# A minibinder on the sheet of 2-C-methyl-D-erythritol 2,4-cyclodiphosphate synthase

The binder covers the edge and adjoining face of a β-sheet in bacterial 2-C-methyl-D-erythritol 2,4-cyclodiphosphate synthase. In the 64-residue starting design, a strand pairs with the target's first strand through backbone hydrogen bonds, while the second helix lies across the largely nonpolar face.

Target sequence: MRVGNGYDVHRLVTGRKLILGGVEIEFEKGLDGHSDADVLTHAIMDALLGAATLGDIGQHFPPSDAKYKNADSIELLKEVVSLLKTVGYTEIFNVDSTVIAEKPKVAPYINEMRKNISNAIGIEINQINIKATTTEKLGFTGREEGIAALAVCLISKS

Starting design: QHEHFTFGAEVENSEDLRRAANDLLRFARQRPEGSIERILLEMAAETLFGMAREARREERRAAQ

Predicted complex (target, then binder):
């Protein structure tokens, strides 16, 4: 088996939709990035790529490539899962993830996020855990300047 | 513009999971005190320590 870990951080800006785990969340700001900037889905992609020793999302989906402008990160996650399968990692056992955000409250959206991610990965919803926490108003997340996410996963061949 | 991190390790038992968790703590100590990157790496290490404790409980049961 292999364990993977990834994290991602995006700035909050006006004029962007806030998308987390493929769910659009009503809020006054969204996350800045070349794609839809879904920081939770990106952290999960990085954890999977890390577990498989396949680099990171920037290597596979470069922000310099115009074809990924405003890309749906759930679709990119499906591409990562397909890549894992082509190199022999057919088993994804679980994903344990955390969203670090002062606002908005993400808890009401977690079950829909778990549905989107479990469907994209092709595992059961009870294999996806999503937690939400704050840094207690400390740092740039506590100042509401950005949102961070981290993920841990367990995978194997066969 | 934005910060990201990836890590992977082969694990077969609770000792391997603890080793991976300690590697994440070592990476965390290379980041500035109080930085979000350090906090994220410490949180990831705690997740792996939790997994190691569960694996160790299973190992003890199997050794009876």

The structures are predictions, and every binding outcome is inferred from them rather than measured. Each step modifies the running best and is compared with it.

## The helix on the sheet face

The first step, E37L, replaces a binder glutamate that rests against target Y7. Predicted affinity decreases. Leucine keeps that contact, while binder T6 rearranges its contacts and binder L40 leaves target A148. A more hydrophobic neighbour for the ring is apparently not enough.

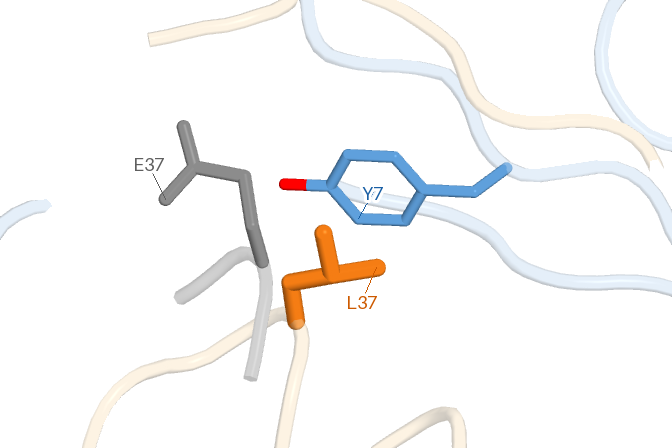
E37L beside target Y7, with the old side chain gray, the new one orange and target residues blue. Dashes in these pictures mark polar contacts in a single prediction; the text goes by what most predictions agree on, which may be fewer bonds.

M51Q changes a helix methionine that grazes target V3 and V152. The result is a predicted loss. Glutamine brushes the same residues and target N94, while binder L40 loses target I100 and L150. An amide may suit the two valines less well than methionine does.

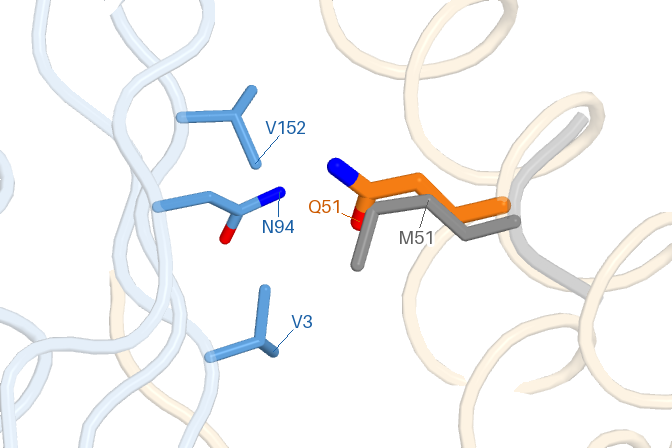
M51Q with target V3, N94 and V152.

Binder M43 lies against target T98 and L150, and M43Y makes it aromatic. This scores below the running best. Tyrosine meets target I100 and L150 but gives up T98, and binder L40 loses target I100. The rigid ring probably fits less readily than flexible methionine.

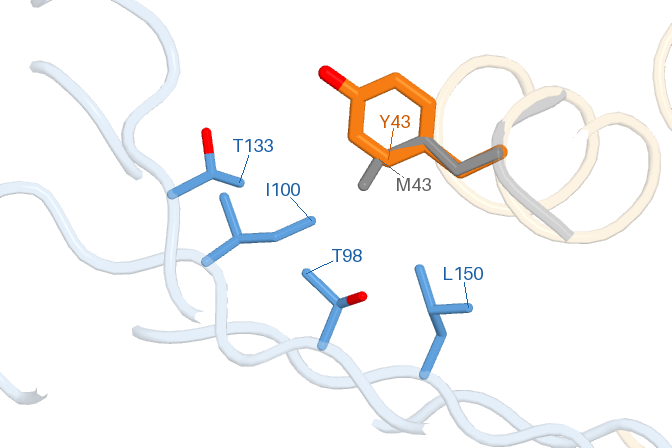
M43Y among target T98, I100, T133 and L150.

## The paired strand and its surroundings

F7Y adds a hydroxyl to a binder residue that leans on target N5 and pairs with its backbone. Predicted affinity increases, and F7Y is carried forward. Both interactions with N5 persist, while side-chain contacts from binder E3 to target V9 and binder L48 to target V3 lapse. The contacts do not explain the gain.

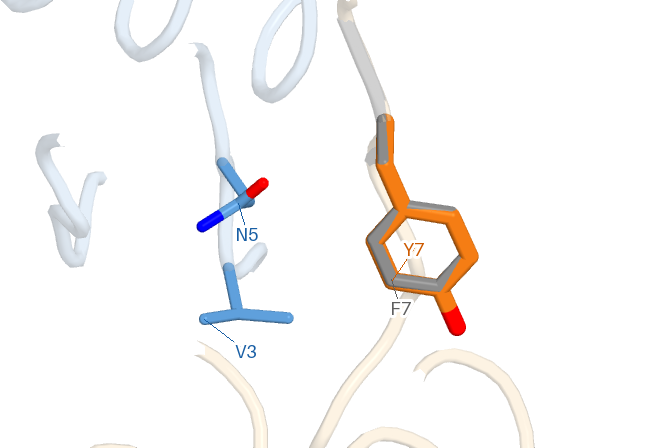
F7Y beside target V3 and N5.

The next step combines E10R, V11R and E37N. Binder E10 forms a salt bridge with target R2 and a hydrogen bond to the M1 backbone. Binder V11 pairs with target M1 and nestles against M1, R2 and V3, while binder E37 touches target Y7. The predicted loss is large, and the binder can no longer be placed reliably. Charge repulsion near target R2 and crowding at position 11 are plausible, but no single replacement can be blamed.

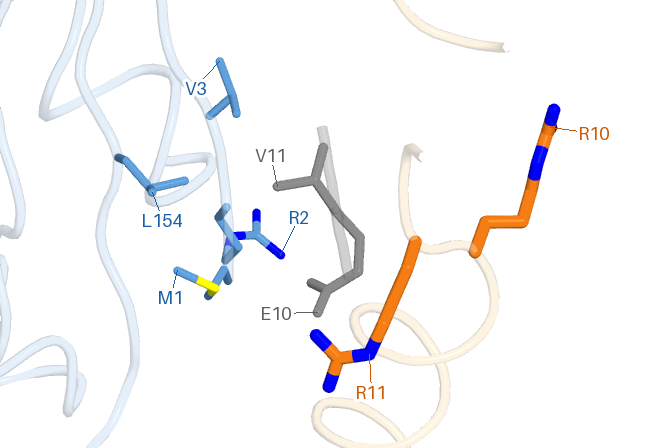
V11R and E10R with target M1, R2, V3 and L154.

Q1H alters the binder's first residue, which has no lasting contact with the target. Predicted affinity is essentially unchanged, and Q1 stays. Histidine finds no steady partner either, as might be expected at a loose chain end.

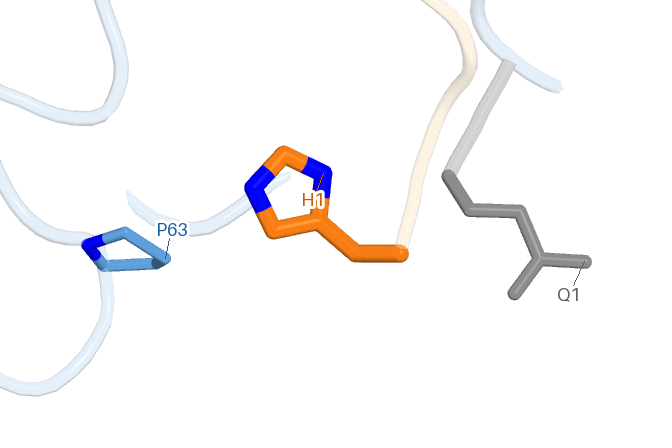
Q1H and target P63, with the old binder laid onto the new pose.

## Side chains of the helix and strand

I39N replaces a binder helix residue that also lacks a steady target contact. It is predicted to be damaging. Asparagine makes no steady contact of its own, though binder E3 gains target Y7. The cause may lie within the binder, since asparagine is a poor helix former.

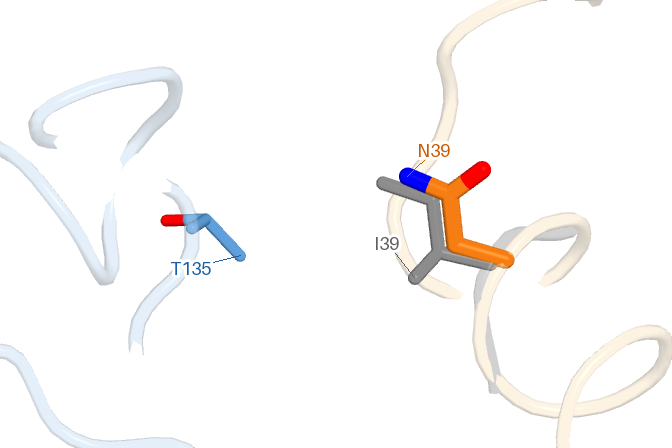
I39N near target T135.

Binder F5 pairs with the backbone of target Y7 and rests against that residue. With F5H, predicted affinity decreases. Histidine retains both interactions; elsewhere, binder M43 loses target I100 and binder L48 regains target V3. The smaller, more polar ring may cover the tyrosine less effectively.

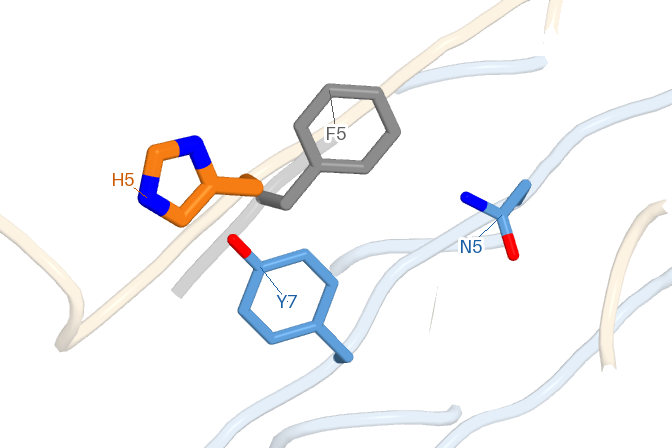
F5H beside target N5 and Y7.

M43I replaces the binder methionine that now spans target T98, I100 and L150. The design scores below the running best. Isoleucine keeps I100 and L150 but, like tyrosine, misses T98. Together, the two replacements suggest that a long, unbranched side chain bridges this patch best.

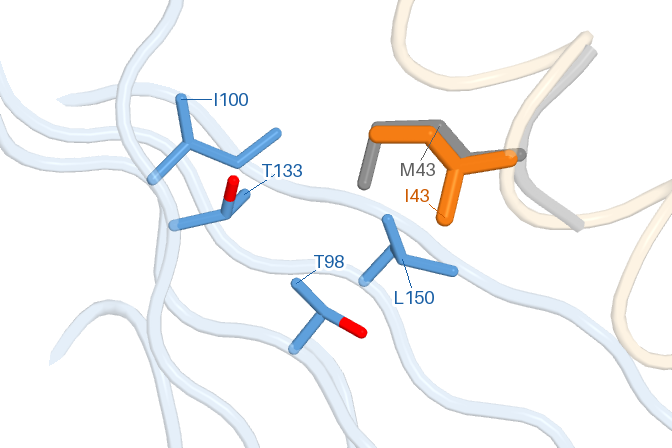
M43I among target T98, I100, T133 and L150.

Y7H, L41Q and A44I come together. Binder Y7 sits against target N5, binder L41 against target Y7, and binder A44 skims target N5, L150 and V152. The combination is predicted to be tolerated and is not kept. Histidine preserves the backbone pairing but leans on target G50, glutamine only grazes target Y7, and isoleucine presses on target N5, Y7 and L150. Binder F5 loses its hold on target Y7, so gains and losses may cancel.

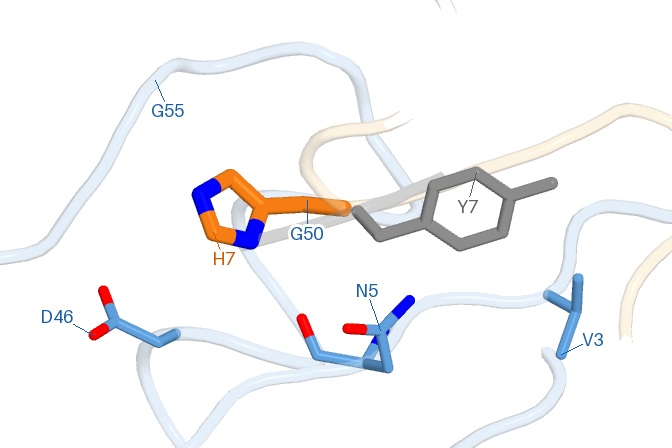
Y7H with target V3, N5, D46, G50 and G55.

A44G removes the binder methyl group that lightly touches target N5, L150 and V152. This brings a predicted gain and joins the running best. Glycine has the same faint contacts, and nothing shifts detectably elsewhere in the interface, so the reason remains unclear.

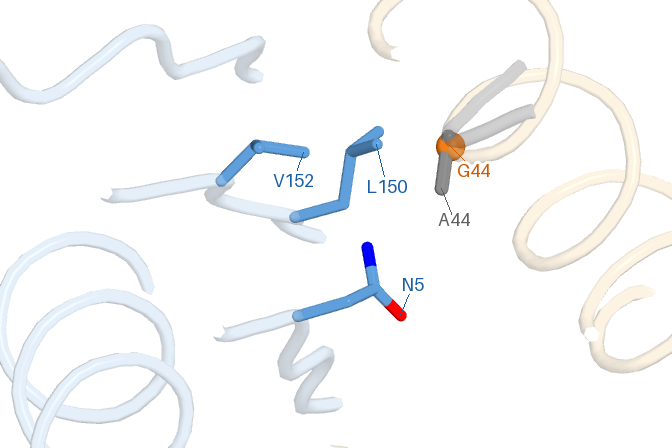
A44G facing target N5, L150 and V152.

## The polar margins

Binder T47 contacts target D96 and V152, and T47D gives it a negative charge. The design scores level with the running best, which keeps threonine. Aspartate sits near the like charge of D96 without the former packing, while binder L17 gains target V3. Solvent exposure may soften the repulsion.

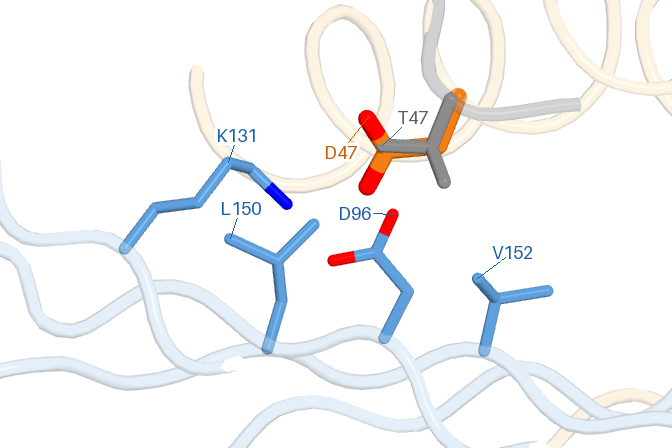
T47D with target D96, K131, L150 and V152.

T47Y puts a large ring in place of the same threonine beside target D96 and V152. Predicted affinity hardly moves, and the replacement is dropped. Tyrosine reaches target D96, K131, L150 and V152, and forms hydrogen bonds with T98 and the S97 backbone. The cost of stripping water from these polar groups may offset the added contacts.

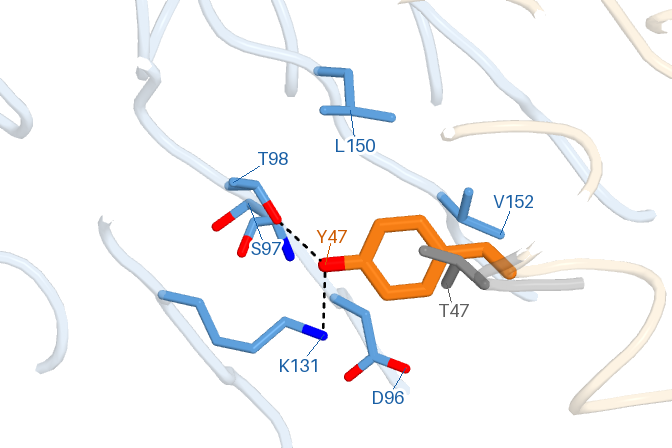
T47Y among target D96, S97, T98, K131, L150 and V152.

E10N neutralizes the binder's side of the salt bridge with target R2. It is predicted to be tolerated, and E10 remains. Asparagine forms a hydrogen bond with R2, suggesting that a neutral polar partner is sufficient.

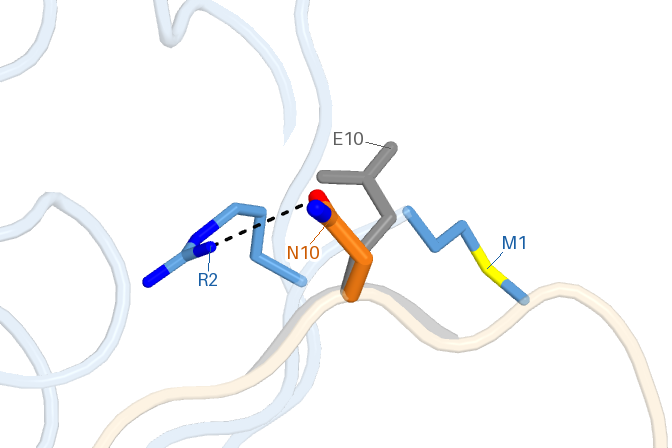
E10N beside target M1 and R2.

I39Q changes a binder isoleucine that, in the running best, now touches target T135. There is no clear predicted gain or loss, so I39 stays. Glutamine only brushes T135, and binder E3 gains target Y7. Glutamine suits helices better than asparagine, which could explain the contrast with I39N, although the surrounding design also differs.

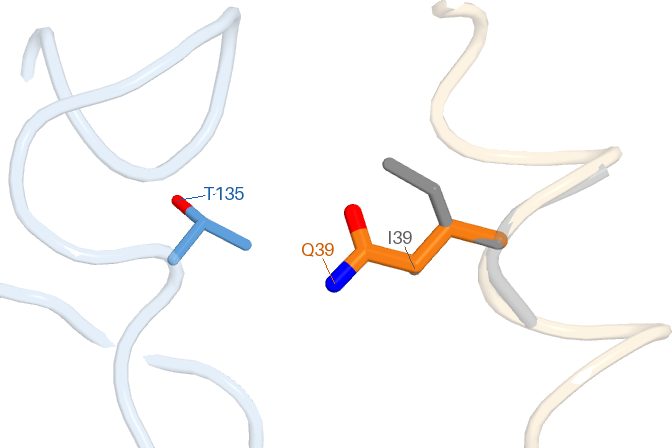
I39Q near target T135.

## Along the sheet edge

V11M lengthens the binder valine that pairs with target M1 and fits against M1, R2 and V3. Predicted affinity decreases sharply. Methionine keeps these contacts and adds target L154, while binder H4 loses its hydrogen bond to target D56. The contacts hardly account for so large a loss; compact, β-branched valine may hold the end of the strand in better shape.

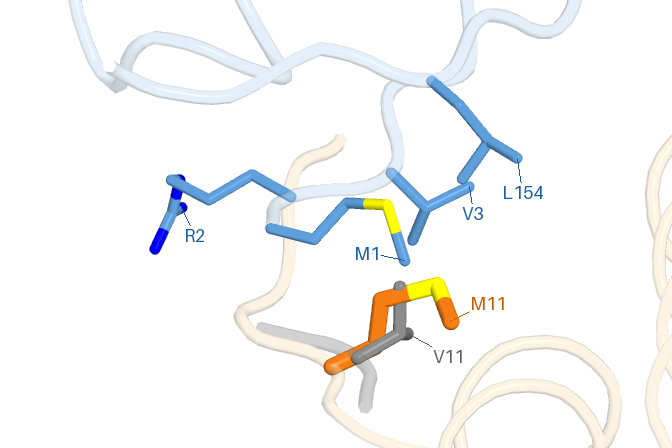
V11M with target M1, R2, V3 and L154.

T6S, L17F and L48I change the strand and two helices at once. Binder T6 rests on target D46 and D56, binder L17 has no steady partner, and binder L48 touches target V152. The combination is predicted to be advantageous and is kept. Serine retains its neighbours and forms hydrogen bonds to the backbone of target D46, G50 and G55. Phenylalanine reaches target L154, and isoleucine spans target V3 and V152. Binder H4 trades its hydrogen bond with target D56 for contact with I57. Both polar anchoring and fuller nonpolar coverage may contribute, but their effects cannot be separated.

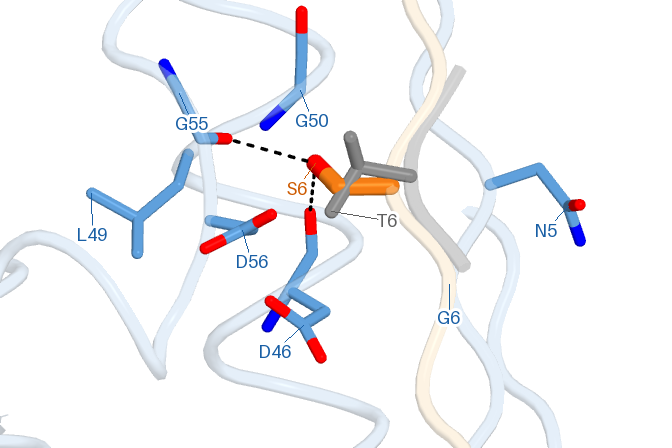
T6S among target N5, G6, D46, L49, G50, G55 and D56.

## The whole interface

The overall best carries T6S, F7Y, L17F, A44G and L48I. It scores far above the starting design, and its interface is predicted with confidence.

Final design: QHEHFSYGAEVENSEDFRRAANDLLRFARQRPEGSIERILLEMGAETIFGMAREARREERRAAQ

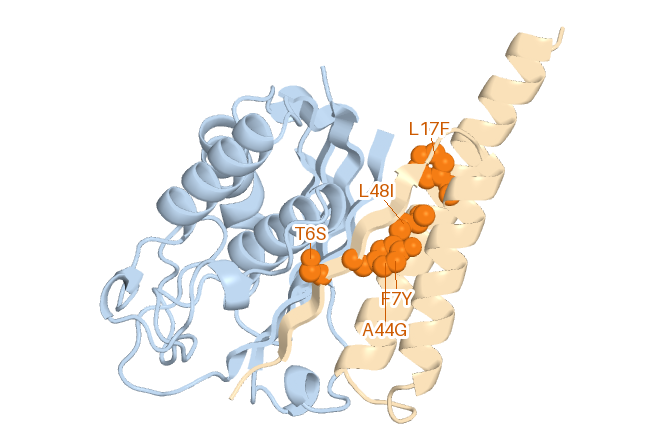
The final complex, with the target pale blue, the binder pale orange and side chains that differ from the start as orange spheres.

The predictions favor a binder strand whose positions 3, 5, 7, 9 and 11 pair with target V9, Y7, N5, V3 and M1. On that strand they prefer phenylalanine to histidine at 5, tyrosine to phenylalanine at 7, and a compact valine at 11. Over the sheet face, where binder L40 and L41 meet target Y7, they favor glutamate over leucine at 37, flexible methionines at 43 and 51, and glycine over alanine at 44. Serine at 6, phenylalanine at 17 and isoleucine at 48 are supported only as a group.

Binder positions 1, 10 and 47 accept the single replacements tried, with no predicted gain even when contacts multiply. The predictions argue against asparagine at 39, a ring or β-branch at 43 and, most strongly, a long side chain at 11.